# Substitutions in a nanobody designed against a TfoX C-terminal domain-containing protein

Target, a TfoX C-terminal domain-containing protein from Bacillota (possibly a single domain of it): MVELSELPNIGKVLEQELINTGTRTPTELRNVGSKAAFLRIWENDHTACLSKLCALEGAIKGIRWHDLDETKKMELKSFYQTL

Starting nanobody, numbered sequentially along the chain like the target: QVQLQESGGGLVQAGGSLRLSCAASERLSDFISVGWFRQGPGKEREFAAAILWYRDQTYYADSVKGRFTISRDNDKNTVYLQMNSLKPDDTAVYYCAASTLYSRRLTYRPDYYQYWGQGTQVTVSS

Structure prediction before any mutation:
């Protein structure tokens, strides 16, 4: 079973934040998506920033967050700005 | 670019069941909520049901509680509305709607939803 911290962009701290807020596995992360997983964390910790949201999307896609395409980066930024 | 397509509507006898489907052109996980609305003859569009991805919670209008169930199938990229014990008053065009916006308010408001399907007709005969 692949752990969350074995995905790109996810270290042990972010892994624990995900688990503590109800996203426990890579399959669960893919099913709920980066926005929903981020919101679960952000509702408990408003210091969670845009880079964390991008990290989660990159992890889902299996790439470093810097490698997200511009359309996806803008989509995530727009979502974040509505919080 | 985002497209929602409803299916599964039709004519059914009172007391019967239908399952509506809403297929999305984007991954369901790109949205944070999906809802179903309906508009009966001569009536305003009204909320029926919604599901919030990030809280894994469902909401229903009082008029459909216990009879309708909203669910999702991530493998099929589809949201369903199972409608049981149908009544003539359930006759309406049913719309699937989706949002990527965070809202602390309930998801029953139409203006919360950014994307809408074309609708599918459900007709319940007595």
């Amino acid at each position: 079973m692949v752990e969350l911290s074995e995905l790109p962009n996810i270290g042990k701290v972010l892994e624990q934040e995900l688990i503590n807020t109800g996203t426990r596995t890579p399959t669960e992360l893919r099913n709920v998506g980066s926005k929903a997983a981020f919101l679960r964390i952000w509702e408990n910790d408003h210091t969670a920033c845009l880079s964390k949201l991008c990290a989660l999307e990159g992890a889902i896609k299996g790439i470093r967050w810097h490698d997200l395409d511009e359309t996806k980066k803008m989509e995530l930024k727009s979502f974040y700005q509505t919080l | 670019q985002v497209q929602l397509q409803e299916s599964g509507g039709g004519l059914v006898q009172a007391g019967g069941s239908l399952r509506l489907s809403c297929a999305a052109s984007e991954r369901l996980s790109d949205f944070i909520s999906v809802g179903w609305f309906r508009q009966g003859p001569g009536k305003e569009r009204e909320f029926a049901a919604a599901i919030l991805w990030y809280r894994d919670q469902t909401y229903y209008a009082d008029s459909v509680k216990g009879r309708f169930t909203i669910s999702r199938d991530n493998d099929k990229n589809t949201v369903y509305l199972q409608m049981n014990s149908l009544k003539p008053d359930d006759t309406a065009v049913y719309y699937c709607a989706a949002s990527t916006l965070y809202s602390r308010r309930l998801t029953y408001r139409p203006d919360y939803y950014q994307y809408w399907g074309q609708g599918t007709q459900v007709t319940v005969s007595s």

All structures and outcomes below were computed rather than measured, with each candidate judged at its predicted binding interface.

## 1. R55N

The R55N variant was predicted to lose much of the starting design's binding strength. Binder Arg55, in CDR2, had formed a salt bridge with target Glu43, and with Asn55 the complex could not be modelled reliably. Asparagine is shorter and uncharged, so the broken ion pair was the likely cause. The starting design remained the current lead.

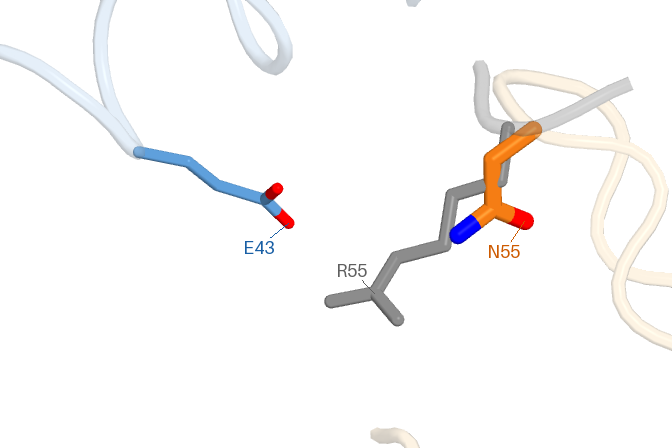
R55N beside target Glu43, with the old side chain in gray, the new one in orange and the target in blue. Each close-up shows one of several predicted models, with close polar atoms joined by dashes; a bond that most other predictions lack is treated as absent in the text.

## 2. D30Y+Q57E+L101K

The D30Y+Q57E+L101K variant was expected to bind far more strongly than the current lead. Binder Asp30, in CDR1, had paired with target Lys72 but lay near the like charges of target Glu57 and Glu75. Tyr30 gave up that salt bridge, kept the backbone hydrogen bond to target Lys35 and rested against Glu75. Binder Trp53 also gained contact with target Ala36, while the new Glu57 (CDR2) and Lys101 (CDR3) made no lasting contact.

Replacing repulsion with aromatic packing plausibly helped, although D30Y was not tested alone. All three substitutions were carried forward.

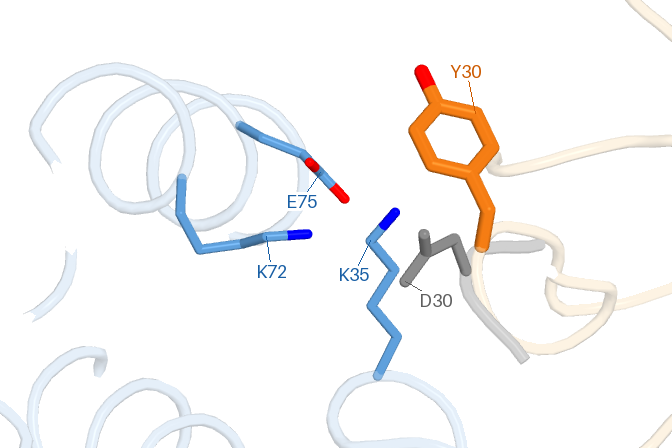
D30Y with target Lys35, Lys72 and Glu75.

## 3. S29G+S99T+Y108P

For S29G+S99T+Y108P, predicted binding was lower than for the current lead. Binder Ser29, in CDR1, had grazed target Arg30 to Gly33, and Gly29 no longer reached Arg30. CDR3 positions 99 and 108 had no persistent contact before or after.

Elsewhere, binder Tyr54 gained a hydrogen bond to target Glu43, but binder Ile32 lost target Leu39, and binder Trp53 lost both target Ala36 and its backbone hydrogen bond to target Arg40. This suggested an indirect change in loop shape, and the candidate was dropped.

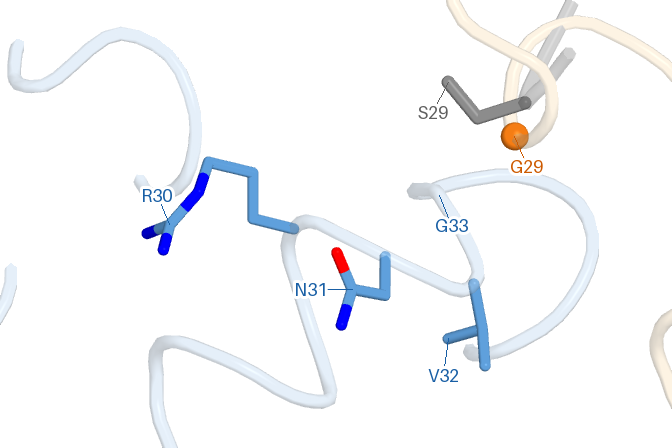
S29G with target Arg30, Asn31, Val32 and Gly33.

## 4. S29G+L106G

In the prediction, S29G+L106G was beneficial for binding. Binder Gly29 again brushed target Asn31 to Gly33, and CDR3 position 106 formed no stable contact as leucine or glycine. Binder Ile32, however, gained contact with target Ala36. Glycine's flexibility may have let the loops settle closer. Because S29G also appeared in the weaker candidate 3, its own effect was unresolved. This pair joined the current lead.

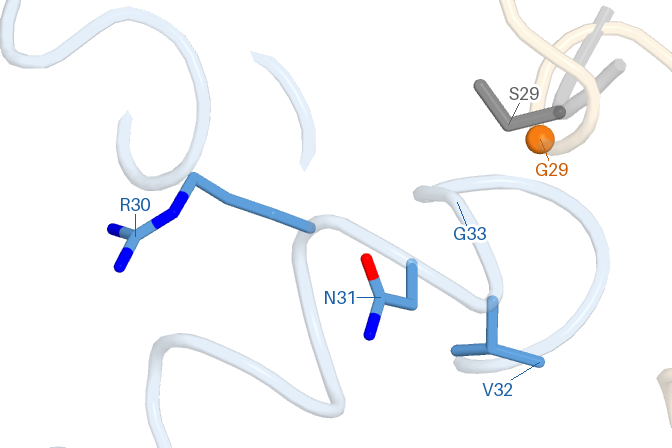
S29G alongside target residues Arg30 to Gly33.

## 5. W53F

W53F was evaluated next, and the predicted outcome was a large loss of affinity. Binder Trp53, in CDR2, had donated or accepted a backbone hydrogen bond with target Arg40, whereas Phe53 yielded no trustworthy complex. Phenylalanine has the same backbone, so the larger indole ring was probably needed to hold the loop against the target. Trp53 was kept.

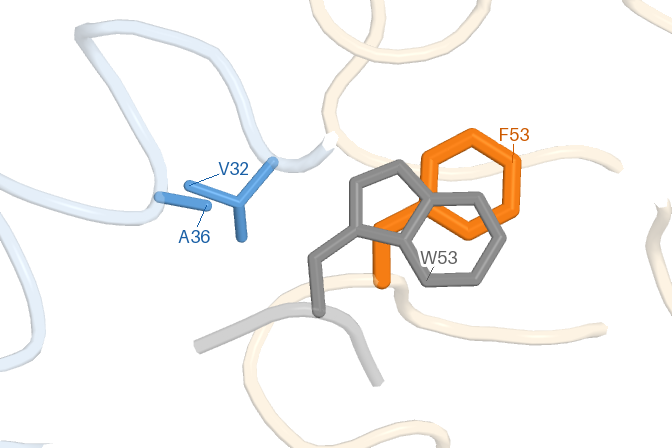
W53F with target Val32 and Ala36.

## 6. Y102R

With Y102R, the nanobody was modelled as a much looser binder than the current lead. Binder Tyr102, in CDR3, had lain against target Leu39, Trp42, Glu43 and Leu83 and hydrogen-bonded to Glu43. Arg102 retained only Leu39 and Trp42, forming no salt bridge with Glu43, and binder Ile32 lost Leu39. A flexible, charged chain apparently fitted this largely hydrophobic patch poorly, and it was not adopted.

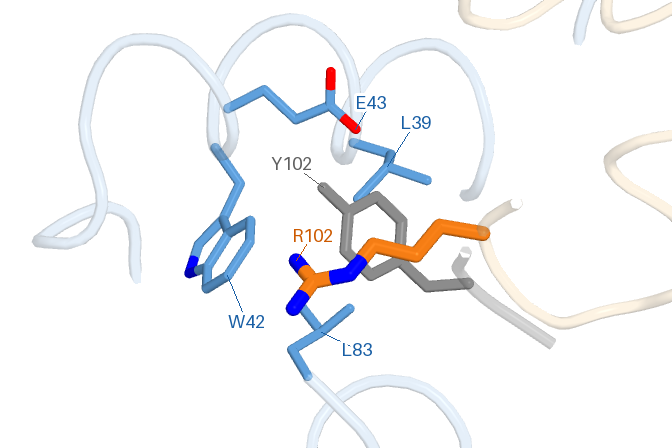
Y102R with target Leu39, Trp42, Glu43 and Leu83.

## 7. F31Y+Y102Q

The F31Y+Y102Q variant fell far below the current lead in predicted strength, and its binding mode was uncertain. Binder Phe31, in CDR1, had only skimmed target Val32. Gln102 could still form hydrogen bonds in principle but offered no ring to target Leu39 and Trp42. That made it the likelier cause, though the pair was not separated. Neither was kept.

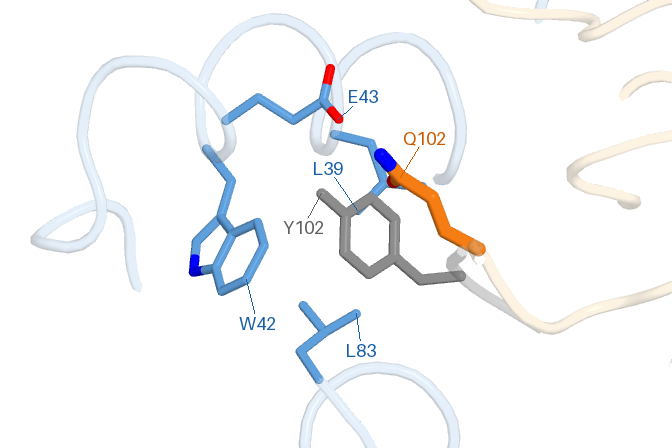
Y102Q, laid onto the earlier design's pose, with target Leu39, Trp42, Glu43 and Leu83.

## 8. Y102S

The Y102S variant was expected to bind far more weakly than the current lead. No dependable complex emerged. Serine retains a hydroxyl but is probably too short to reach target Glu43 or cover the hydrophobic residues around it. Binder Tyr102 stayed.

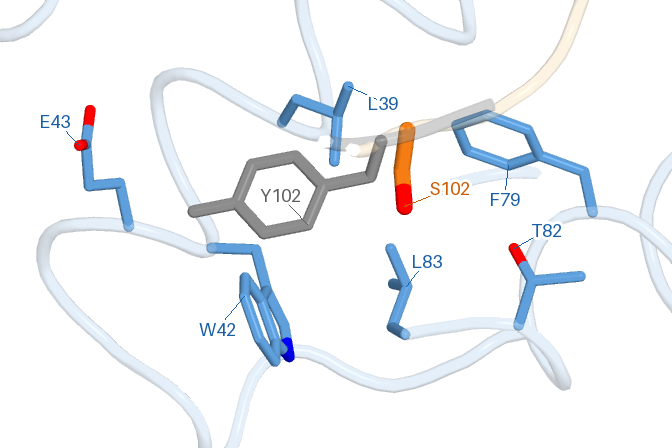
Y102S with target Leu39, Trp42, Glu43, Phe79, Thr82 and Leu83.

## 9. I32K+D56L+Y102K

For I32K+D56L+Y102K, computed binding was much lower, and the nanobody could not be placed with confidence. Binder Ile32, in CDR1, had nestled against target Lys35, Ala36, Leu39 and Phe79, while binder Asp56, in CDR2, had lightly touched target Arg40. Lysines at 32 and 102 would bring charge onto a mostly nonpolar surface, the former beside Lys35. No single substitution could be blamed, and all were discarded.

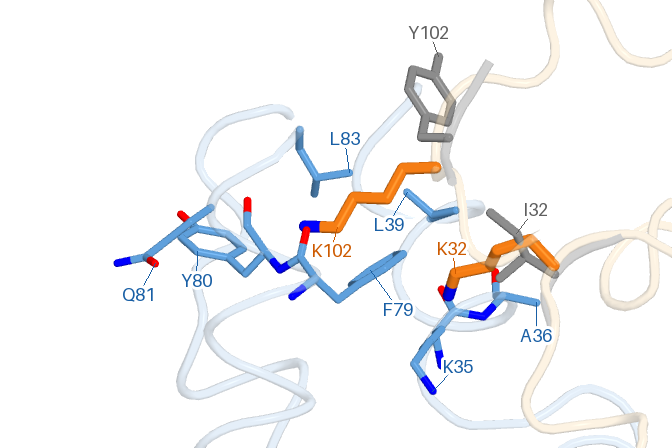
Y102K and I32K, laid onto the earlier design's pose, with target Lys35, Ala36, Leu39, Phe79, Tyr80, Gln81 and Leu83.

## 10. D56A

D56A was predicted to be strongly detrimental to binding. It left the docking uncertain, although binder Asp56 had made only marginal contact with target Arg40. The contacts did not explain so large an effect. The carboxylate may have attracted Arg40 or stabilized the CDR2 turn, and it was retained.

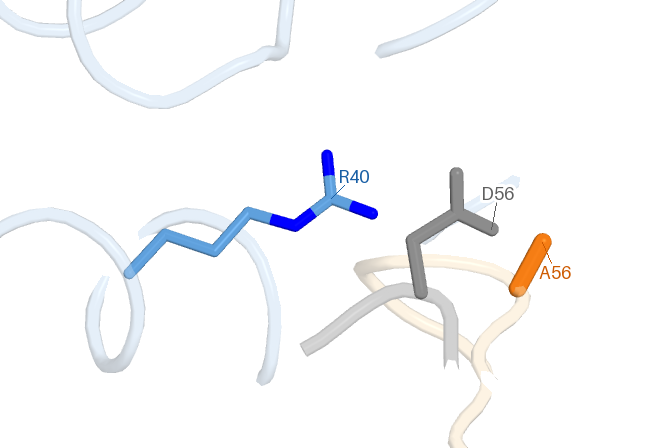
D56A, laid onto the earlier design's pose, with target Arg40.

## 11. Y102L

For the Y102L candidate, the predicted outcome was a large loss of affinity, with no well-defined complex. Leucine is hydrophobic, like target Leu39, Trp42 and Leu83, but lacks tyrosine's flat ring and its hydroxyl for target Glu43. Hydrophobicity alone therefore seemed insufficient, and the current lead was unchanged.

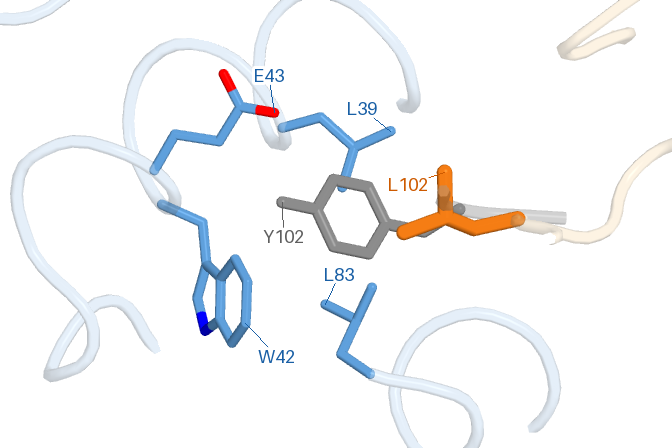
Y102L with target Leu39, Trp42, Glu43 and Leu83.

## 12. Y30K+Y54F

Y30K+Y54F gave a nanobody predicted to bind far more loosely than the current lead. Its position on the target was unresolved. Binder Tyr54, in CDR2, had covered target Ala36, Leu39 and Glu43, and phenylalanine removed only its hydroxyl. Lys30 replaced the ring lying on target Glu75 and would add positive charge near target Lys35. Either could have been responsible, and both were dropped.

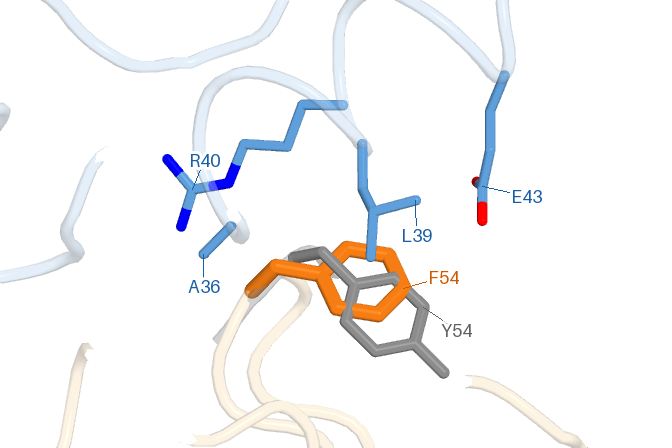
Y54F with target Ala36, Leu39, Arg40 and Glu43.

## 13. R105D

The R105D variant gained predicted binding strength over the current lead. Neither arginine nor aspartate at this CDR3 position held a persistent contact with the target, so the contacts did not account for the gain. The charge reversal may have acted through loop conformation or longer-range electrostatics. R105D was carried forward.

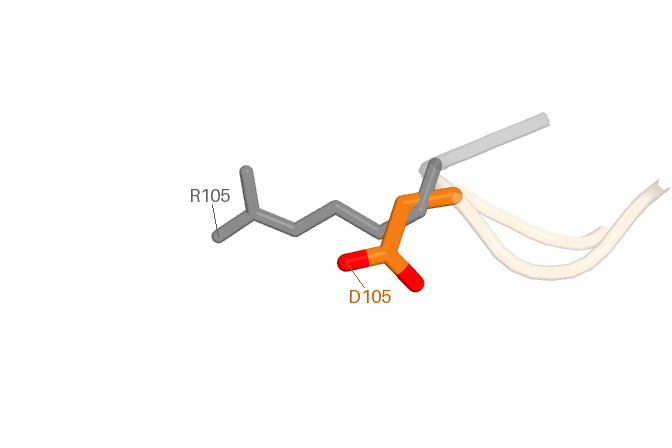
R105D, with no target residue close enough to be drawn.

## 14. Y30E+W53L+E57S

The Y30E+W53L+E57S variant was expected to bind much more weakly than the current lead. Binder Glu30 formed a salt bridge with target Lys35 but placed a like charge near target Glu75. Leu53 lost tryptophan's contacts with target Ala36 and Arg40, and binder position 57 stayed out of contact.

Binder Tyr54 gained hydrogen bonds to Arg40 and Glu43 on the target. However, binder Ile32 lost Lys35 and Ala36, and framework Asn74 lost target Asn31. The new polar contacts apparently did not offset the lost packing, and the candidate was set aside.

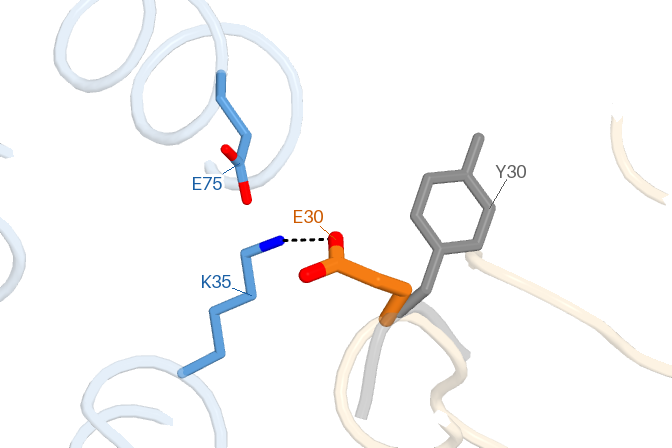
Y30E with target Lys35 and Glu75, the old binder laid onto the new pose.

## 15. Y30E+W53L+K101A

For Y30E+W53L+K101A, modelled binding was much lower than for the current lead. Binder Glu30 now paired with target Lys72, still close to Glu75, while Leu53 and Ala101 made no lasting contact. Binder Arg27 gained a hydrogen bond to the backbone of target Arg30, and Tyr54 made the same new bonds as in candidate 14.

Binder Ile32 again lost target Lys35 and Ala36, and Tyr102 no longer lay against target Glu43. The repeated result implicated Y30E, W53L or both, and nothing was kept.

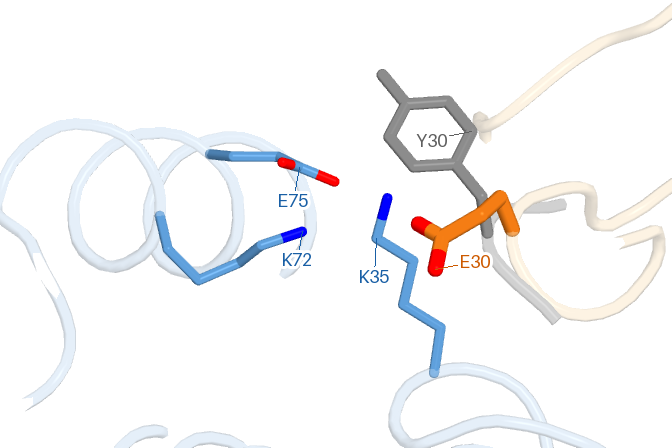
Y30E with target Lys35, Lys72 and Glu75.

## 16. Y54F+Y102T

Y54F+Y102T was computed to be highly detrimental to binding, and no reliable complex was obtained. Both binder tyrosines had contacted target Leu39 and Glu43. Threonine's small size could explain the loss, as with Ser102, so the effect of Y54F remained unknown. Both tyrosines were retained.

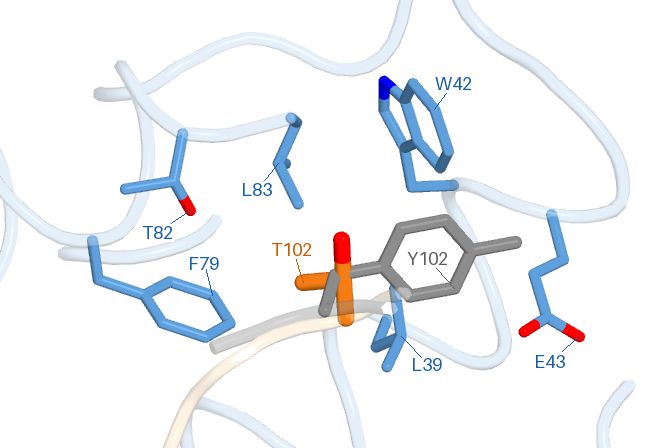
Y102T with target Leu39, Trp42, Glu43, Phe79, Thr82 and Leu83.

## 17. F31K+Y54L+R55L

F31K+Y54L+R55L was evaluated next, with a large predicted loss of affinity and an uncertain binding mode. The leucines removed the binder's ring over target Ala36 and Leu39 and its salt bridge with target Glu43. Lys31 put a charge where phenylalanine had skimmed target Val32. Given candidate 1, losing Arg55 may have been enough. The current lead stood.

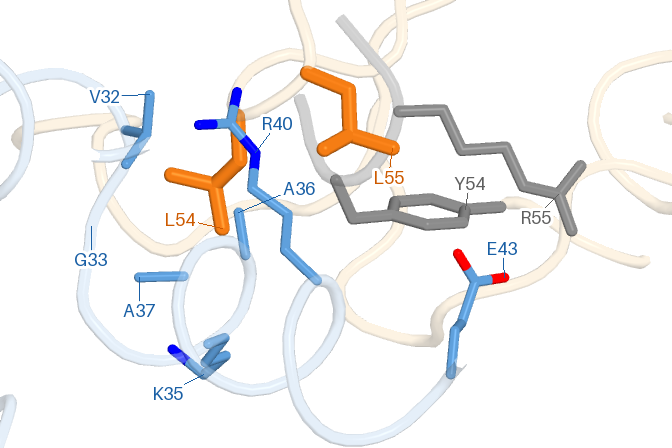
Y54L and R55L, laid onto the earlier design's pose, with target Val32, Gly33, Lys35, Ala36, Ala37, Arg40 and Glu43.

## 18. R27K+R55N

With R27K+R55N, the nanobody was predicted to be a far looser binder than the current lead, and it could not be docked convincingly. Binder Arg27, in CDR1, had only brushed target Arg30 and Asn31, and lysine preserved its charge. R55N had produced a similar loss alone, again pointing to the salt bridge with target Glu43. Neither substitution was adopted.

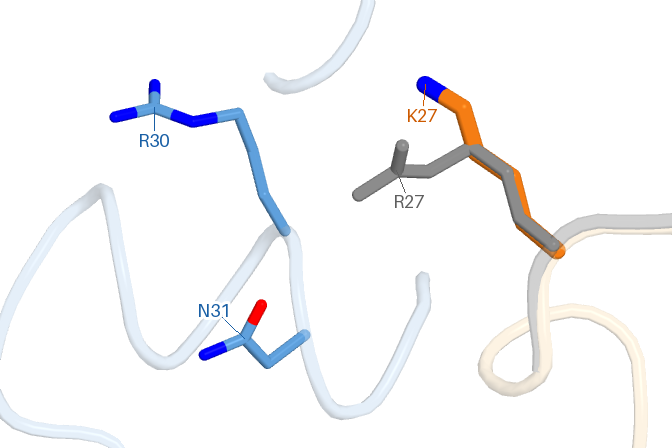
R27K, laid onto the earlier design's pose, with target Arg30 and Asn31.

## 19. Y30T+T100S+Y102W

The Y30T+T100S+Y102W variant lost much of the current lead's predicted strength and gave no credible complex. Thr30 removed the binder's ring from target Glu75, and Ser100 trimmed a CDR3 side chain that had grazed target Lys35 and Phe79. Trp102 remained aromatic but was bulkier and lacked the hydroxyl for target Glu43. These effects could not be separated, and the candidate was dropped.

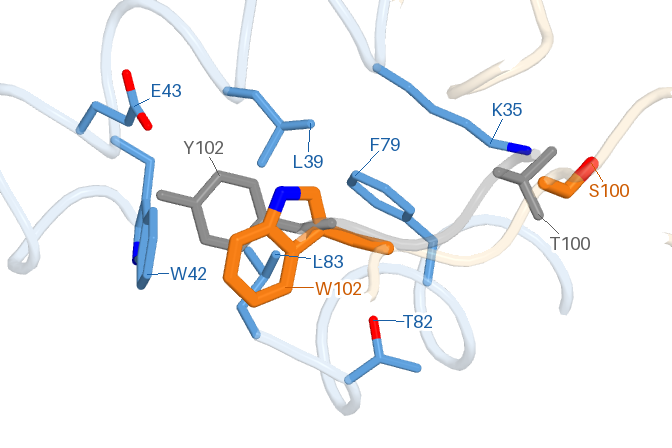
Y102W and T100S with target Lys35, Leu39, Trp42, Glu43, Phe79, Thr82 and Leu83.

## Final design and preferences of the target

The best design was candidate 13, which carried S29G+D30Y+Q57E+L101K+R105D+L106G. It had a confidently modelled interface and was predicted to bind far more strongly than the starting nanobody.

Final sequence: QVQLQESGGGLVQAGGSLRLSCAASERLGYFISVGWFRQGPGKEREFAAAILWYRDETYYADSVKGRFTISRDNDKNTVYLQMNSLKPDDTAVYYCAASTKYSRDGTYRPDYYQYWGQGTQVTVSS

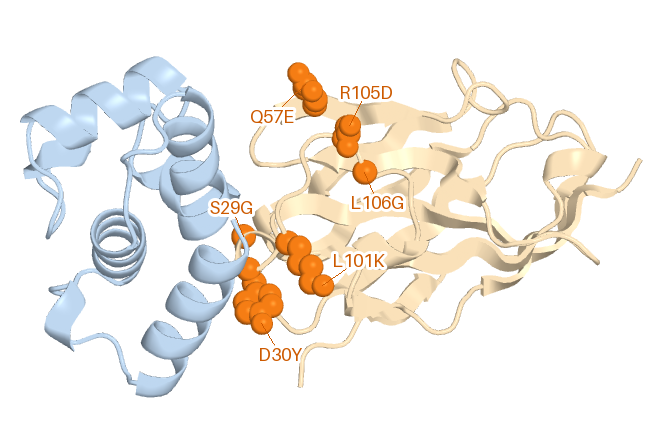
The whole final complex, with the target in pale blue, the binder in pale orange and side chains that differ from the start as orange spheres.

The predictions favored aromatic and aliphatic cover of the target's helical surface, supported by polar contacts to its Glu43. The clearest preferences, each tested by single substitutions, were for binder Tyr102, Arg55, Trp53 and Asp56. Tyr102 supplied a ring for target Leu39, Trp42 and Leu83 and a hydroxyl for Glu43, and every candidate that replaced it fared far worse. Arg55 supplied a long cation for Glu43, and Trp53 a large ring beside target Ala36. Asp56 mattered despite its marginal contact.

Evidence from combined substitutions was less direct. It favored a hydrophobic Ile32 against target Lys35, Ala36, Leu39 and Phe79, Tyr54 over target Ala36 and Leu39, and a neutral aromatic residue at binder position 30 beside target Glu75. At the edge, framework Arg72 hydrogen-bonded to the backbone of target Asn31, which framework Asn74 also touched. Neither was varied.

The predictions disfavored shrinking the interface aromatics, placing charge on the hydrophobic patch, putting an acid near target Glu75, and neutralizing binder Arg55 or Asp56. They left more room for change at loop positions with little or no target contact, as with the favorable R105D.